A tyrosine in a loop near the target's N terminus stands out at this site: the starting nanobody both packs side chains against it and hydrogen-bonds to its backbone. The target is a transposase IS200-like domain-containing protein from Gammaproteobacteria.

Target sequence: MTNIRRYPANNQPIFITAVCYRRKPILAGASEKELLLSVMREVKANITFRMLAYAVLDDHFHWLILPEPDNDFSGIVQSVKLRFTHRWKREHNANQPVTLWQRRFWDHLIRDTDDLHRHMDYIHYNPVKHRLVSDPAAYPWSSFLAHQAKGRYPKGWGVQQAPDSIKALNFE

Starting nanobody: QLQLVESGGGLVQAGGSLRLSCTASGSVIDMGWFRQGPGKEREFVAYIWIDYGIIYYADSVKGRFTISRDNAKNTLYLQMNSLKSEDTAVYYCAARPLNGDGEKVWGKGTRVTVSS

Here is the predicted structure of the unmutated complex.
């Protein structure tokens, strides 16, 4: 007899956009994007949550995360912002207070599977939307290649034009 | 091309139970159930993103319906308990094929009628 796996209800994923202060392109350099990804890994090692998708742009980042049931996702975002600012100051020899992030961030509770797919696609297409690359597969600072390697995106996805599911969307 | 075959529909009294099955002919990214009642639009019922175990239930069915899966048979089940007349609908299985174009594939549907 095969084992049947039951799936009770769980937490909903949350879509997050965090924006640099006054839309300054603080993350434009490869070193700053890599620093943010390193900080994200550090926070993930200390706070349990699942990163479903991400993209780091020049003046903002997008996440799609699944927190633990009793975990405050605002605290996760705040930890990333604070750790990034601390390490950024150290690397730039900045001894005075700096403001790198807008205080508030955008969040959206994912309501159903179509909503999940739209936000996933928006995240992965975002570097093309911002004209940083012409092919999502060419952008190193997103989760696109990992998802594509798992068979979730066909070759050529997002190259010729925006997917129909996200053509008119703006979550930033 | 991925094929989805539903079964398990039928006539049941209010308060009763049914279990629907959907067998997929190949590997899928995600899979779930939608329904279309008389004179209504097709609506979401329950869905699972398999690799992550992320599960959605429509508010109208939470606590009454449960998804389960037999990986060896590539079959998704919908256990429907405490059935109500408003659950009367054709139930459709939907899934996105692994290594496909990202679009859902739909089954032909199985009818559920709840008499009150």
């Amino acid at each position: 007899m095969t084992n049947i796996r039951r799936y009770p209800a769980n937490n909903q994923p949350i879509f997050i956009t965090a924006v640099c202060y006054r839309r300054k392109p603080i993350l434009a350099g490869a070193s700053e994007k890599e620093l943010l990804l390193s900080v994200m890994r550090e926070v993930k090692a200390n706070i349990t949550f699942r990163m479903l998708a991400y993209a780091v742009l020049d003046d903002h980042f997008h996440w799609l995360i699944l927190p633990e049931p009793d975990n405050d996702f605002s605290g996760i975002v705040q930890s990333v912002k604070l750790r990034f600012t601390h390490r950024w100051k150290r690397e730039h020899n900045a001894n005075q207070p700096v403001t790198l992030w807008q205080r508030r961030f955008w969040d959206h509770l994912i309501r159903d599977t179509d909503d999940l797919h739209r936000h996933m696609d928006y995240i992965h297409y975002n570097p093309v939307k911002h004209r940083l690359v012409s092919d999502p597969a060419a952008y190193p600072w997103s989760s696109f290649l990992a998802h594509q390697a798992k068979g979730r995106y066909p070759k050529g996805w997002g190259v010729q034009q925006a997917p129909d599911s996200i053509k008119a969307l703006n979550f930033e | 091309q991925l094929q989805l075959v539903e079964s398990g529909g039928g006539l049941v009294q209010a308060g009763g139970s049914l279990r629907l099955s959907c067998t997929a002919s190949g590997s899928v990214i995600d899979m779930g159930w939608f329904r279309q009642g008389p004179g209504k639009e097709r609506e979401f019922v329950a869905y699972i993103w398999i690799d992550y175990g992320i599960i959605y239930y429509a508010d109208s069915v939470k606590g009454r319906f449960t998804i389960s899966r037999d990986n060896a048979k590539n079959t998704l089940y919908l256990q429907m308990n405490s059935l109500k007349s408003e659950d009367t609908a054709v139930y459709y299985c939907a899934a996105r094929p692994l290594n496909g174009d990202g679009e859902k594939v739909w089954g032909k549907g199985t009818r559920v009628t709840v008499s009150s």

All structures and binding effects here are a computer model's estimates, not measurements. Numbering is sequential along each chain, with no antibody scheme.

The first mutant has leucine in place of Tyr47 and lysine in place of Tyr56. Both tyrosines touch target Thr113, and Tyr56 also covers Pro13, Ile110 to Asp112, and Leu116. Grafting the pair onto the starting design greatly loosens its predicted grip. No reliable pose emerges; lysine may suit that partly greasy surface poorly, though either mutation could be responsible.

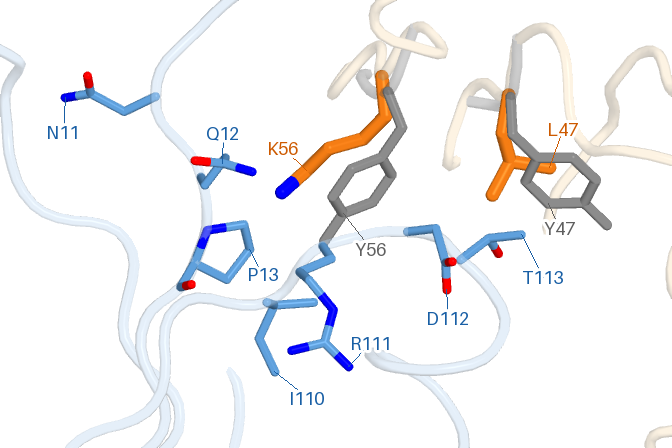
Leu47 and Lys56 (orange, old side chains gray) laid onto the earlier pose beside target Pro13, Ile110 and Thr113 (blue). Dashes in these pictures mark polar contacts in a single prediction; some don't hold up in repeat predictions, and the text doesn't count them.

Next comes tyrosine in place of Ile48, which rests against that distinctive target tyrosine, Tyr7. With this mutation, interaction is expected to be disfavoured. The pose is uncertain, but perhaps the ring is too bulky.

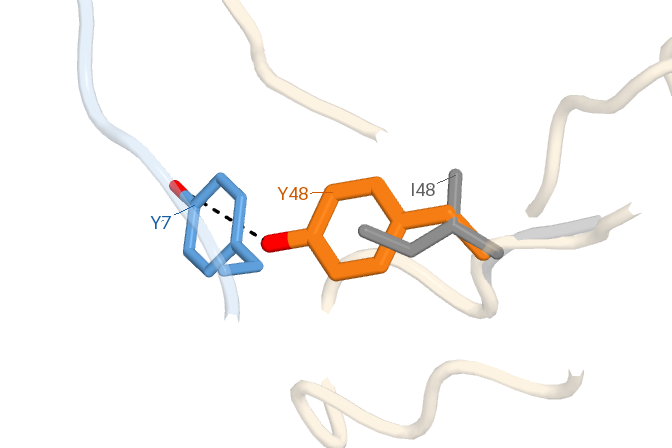
Tyrosine in place of Ile48, with target Tyr7.

Glutamate in place of Tyr52 comes with threonine in place of Ile54. Tyr52 lies against target Arg50, Leu52, His147 and Arg152, and Ile54 against Pro13, Leu52 and Leu66. Together they appear to impair modelled binding severely. No convincing complex forms, plausibly because smaller, polar side chains cover this hydrophobic patch badly.

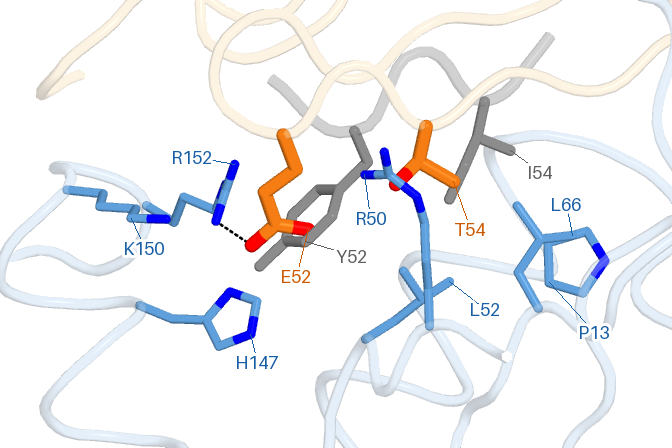
Mutations to Glu52 and Thr54, with target Pro13, Arg50, Leu52 and Leu66.

Now take histidine in place of Arg96, which packs against and hydrogen-bonds to target His117. According to the prediction, this mutant binds far worse than the best design so far, still the original. Its placement is unreliable; histidine may lack the necessary reach or charge.

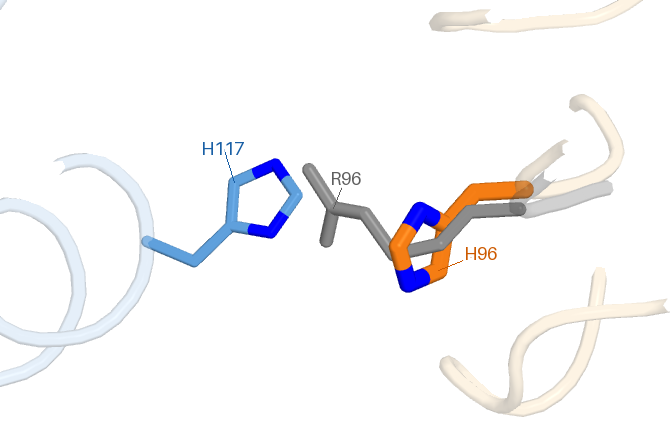
Histidine in place of Arg96, with target His117.

Arginine in place of Tyr52 changes the ring lying against target Leu52 and Arg152. If you make this mutation, predicted binding goes down. There is no trustworthy pose, but repulsion from target Arg50, Lys150 and Arg152 is a reasonable guess.

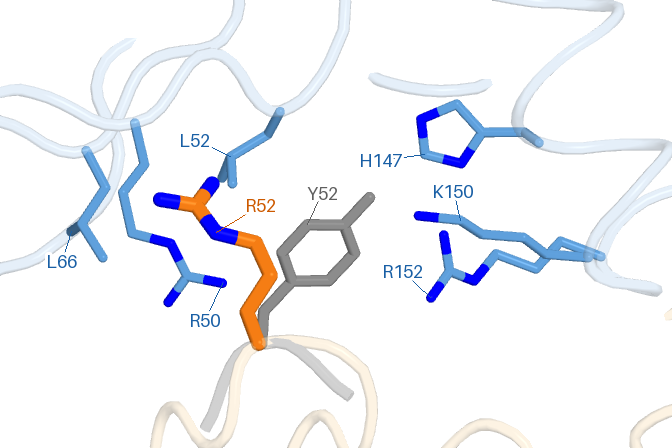
Arginine in place of Tyr52, laid onto the earlier pose near target Arg50, Lys150 and Arg152.

Serine in place of Ile55, which touches target Tyr7, is paired with asparagine in place of Lys104, which salt-bridges target Asp114. This mutant is computed to associate less readily. Without a settled pose, lost packing and lost charge pairing both remain candidates.

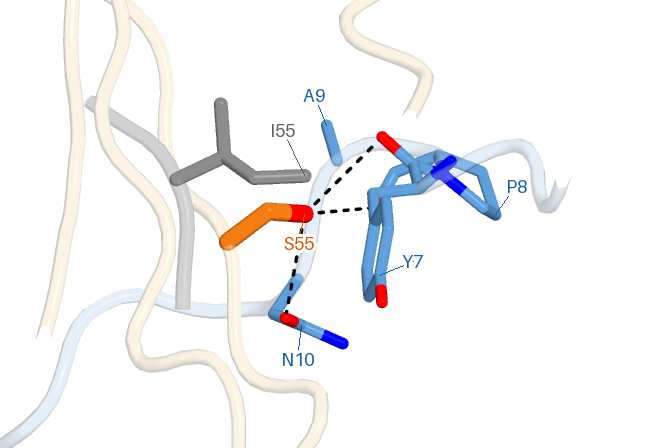
Serine in place of Ile55, with target Tyr7 to Asn10.

The next mutant puts arginine in place of Ile29, which leans on target Arg152. Grafting it in leaves the predicted grip about the same, and it is not kept. Arg29 hydrogen-bonds to target His117 and the Arg152 backbone, while binder Asp30 loses its bond to His117, so gain and loss may cancel.

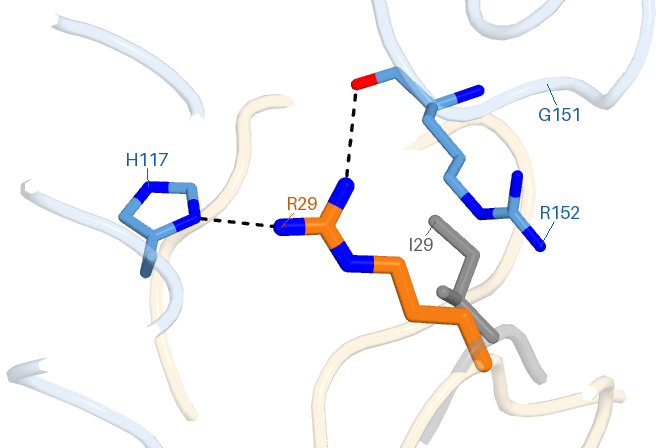
Arginine in place of Ile29, with target His117 and Arg152.

Isoleucine in place of Asp30, that partner of target His117, comes with glycine in place of Asp101, which only grazes target Pro154. Under these mutations, interaction is expected to be strongly disfavoured. The pose is unresolved; a missing hydrogen bond or a floppier binder loop could be the cause.

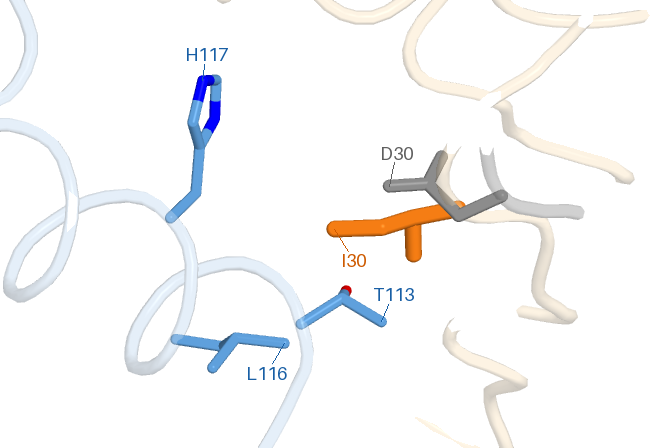
Isoleucine in place of Asp30, with target Thr113, Leu116 and His117.

Then comes tryptophan in place of Tyr56, over target Pro13, Ile110 and Leu116, with threonine in place of Asp101, near target Pro154. The pair appears to improve modelled binding, making this the best design so far. Trp56 keeps most of the old packing, reaches target Gln12 and hydrogen-bonds to the Ile110 backbone, while Thr101 stays peripheral. Binder Trp49 gains target Leu52 and Arg96 bonds to target Thr113, though some contacts with target Arg152 go. The larger ring and its NH donor are the likelier explanation, but the mutations are not separated.

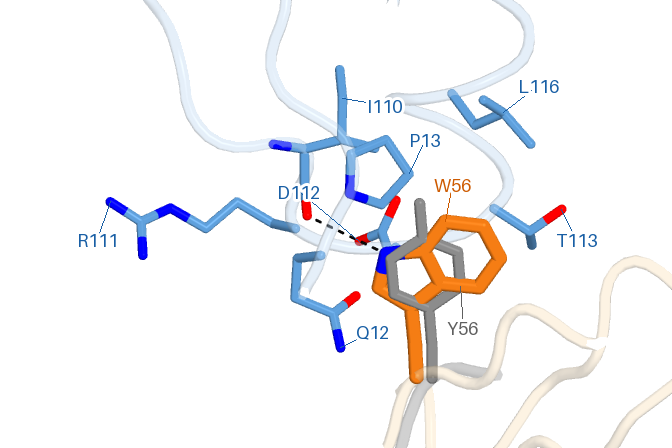
Tryptophan in place of Tyr56, with target Gln12, Pro13, Ile110 and Leu116.

On that background, try threonine in place of Ile55, beside target Tyr7, and tyrosine in place of Trp56, the partner of target Ile110. The prediction has this mutant binding worse. Thr55 adds hydrogen bonds to target Asn10 and the Pro8 backbone, but the Ile110 bond disappears, as does binder Arg96's bond to target His117. Those losses may outweigh the gains.

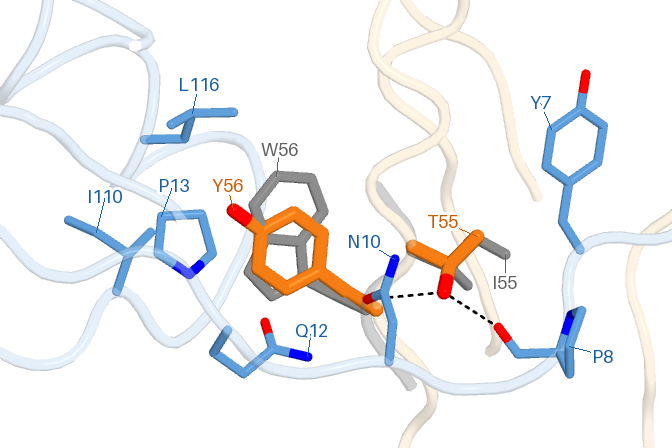
Mutations to Thr55 and Tyr56, with target Tyr7, Pro8, Asn10 and Ile110.

Isoleucine in place of Asn99 alters a residue whose backbone hydrogen-bonds to that of target Gly151. Make this change and predicted binding drops sharply, leaving no dependable pose. A backbone contact alone doesn't explain that; the branched side chain might distort the loop.

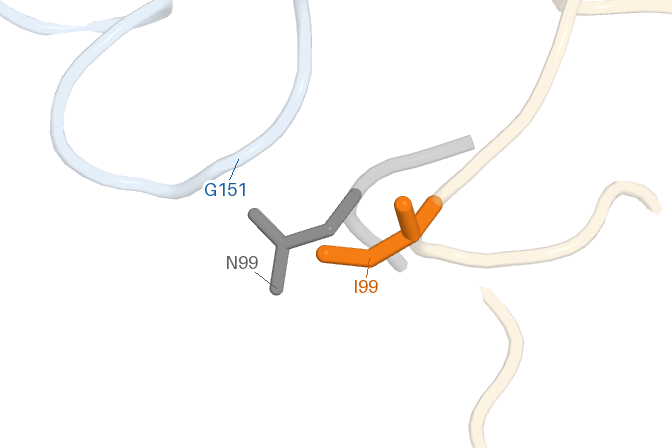
Isoleucine in place of Asn99, with target Gly151.

Methionine in place of Ile55, against target Tyr7, comes with tyrosine in place of Gly102, which brushes target Arg152. The modelled complex forms much less readily. Met55 spreads over target Tyr7, Pro8 and Ala9, and Tyr102 hardly engages, so the contacts don't explain it. The binder loop may need glycine's flexibility.

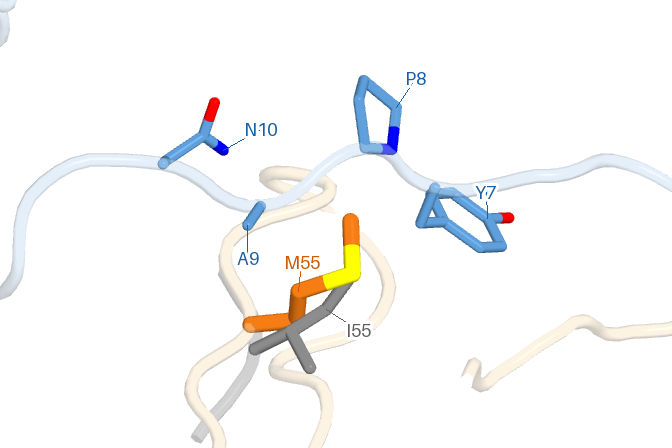
Methionine in place of Ile55, with target Tyr7 to Asn10.

Another mutant combines methionine in place of Ile48, on target Tyr7, with histidine in place of Arg96, which now bonds to target Thr113 and His117 and salt-bridges Asp114. Grafting both onto the best design so far loosens its computed grip. The pose shifts, Met48 finds no stable contact, and His96 keeps only His117. That fits the earlier histidine result, though methionine may contribute.

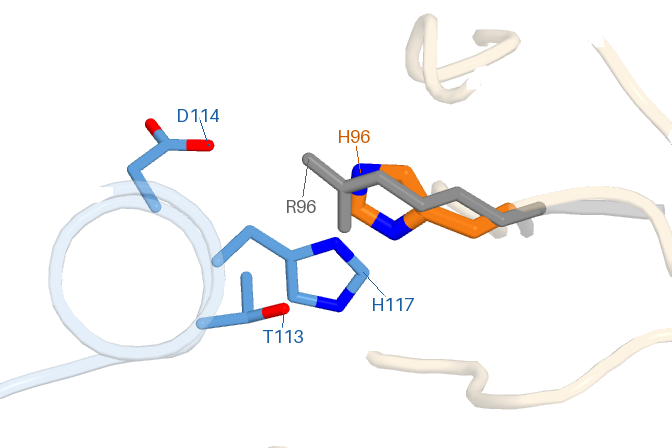
Histidine in place of Arg96, with target Thr113, Asp114 and His117.

Glutamate in place of Asp51 changes a residue that by now only skims target Arg50 and Lys150. With this mutation, interaction is predicted to be favoured, and it is carried forward. Glu51 packs against Lys150 and forms a salt bridge with it, presumably because the extra methylene brings the charge within reach.

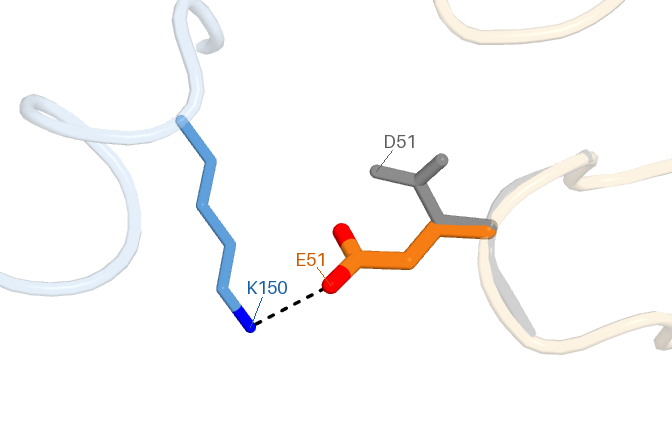
Glutamate in place of Asp51, with target Lys150.

Glutamate in place of Tyr47, which sits on target Thr113, is tried with threonine in place of Ile55, which touches target Tyr7 and bonds through its backbone to Asn10. The pair appears to improve predicted binding greatly and is kept. Glu47 hydrogen-bonds to the side chain and backbone of Thr113, despite the like charge of target Asp112 nearby. Thr55 retains Tyr7 and adds hydrogen bonds to target Pro8, Asn10 and Gln12. These polar contacts probably help, but neither mutation earns sole credit, and Thr55 also appears in an earlier losing pair.

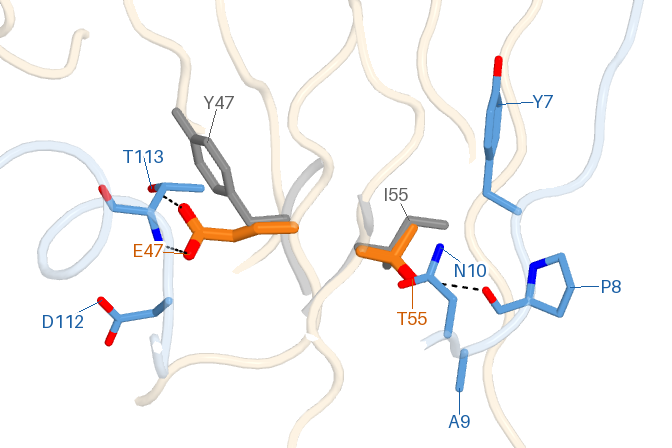
Mutations to Glu47 and Thr55, with target Tyr7, Pro8, Asn10, Asp112 and Thr113.

The best design overall carries Glu47, Glu51, Thr55, Trp56 and Thr101, and is predicted to bind far better than the start, with a confidently modelled interface.

Final sequence: QLQLVESGGGLVQAGGSLRLSCTASGSVIDMGWFRQGPGKEREFVAEIWIEYGITWYADSVKGRFTISRDNAKNTLYLQMNSLKSEDTAVYYCAARPLNGTGEKVWGKGTRVTVSS

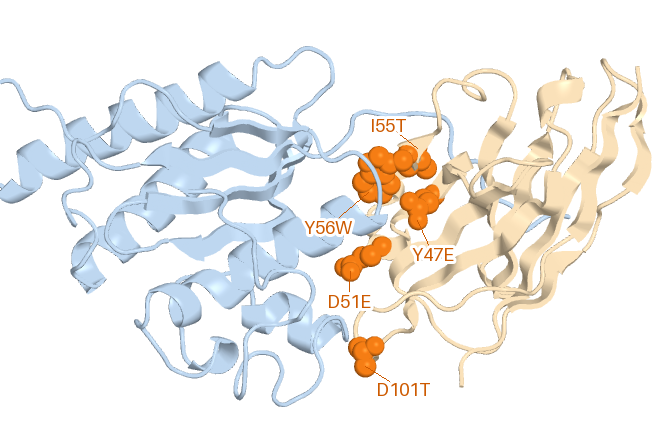
The final complex, target pale blue and binder pale orange, with mutated side chains as orange spheres.

For this target, the predictions favour a hydrophobic centre of binder Trp49, Tyr52, Ile54 and Trp56, covering target Pro13, Leu52, Leu66, Ile110 and Leu116. Beside it, binder Ile48, Thr55 and Tyr57 and the backbones of Ile67 and Arg69 hold the target loop around Tyr7. At the rim they favour long charged side chains that reach a partner: Glu51 to target Lys150, Arg96 and Lys104 to target Asp114, and Glu47, tested only alongside Thr55, to target Thr113.

They argue against arginine at binder position 52, tyrosine at 48, histidine at 96 and isoleucine at 99. On the weaker evidence of paired mutations, they also favour keeping Asp30 and Gly102, and keeping charged or small polar residues out of the hydrophobic centre.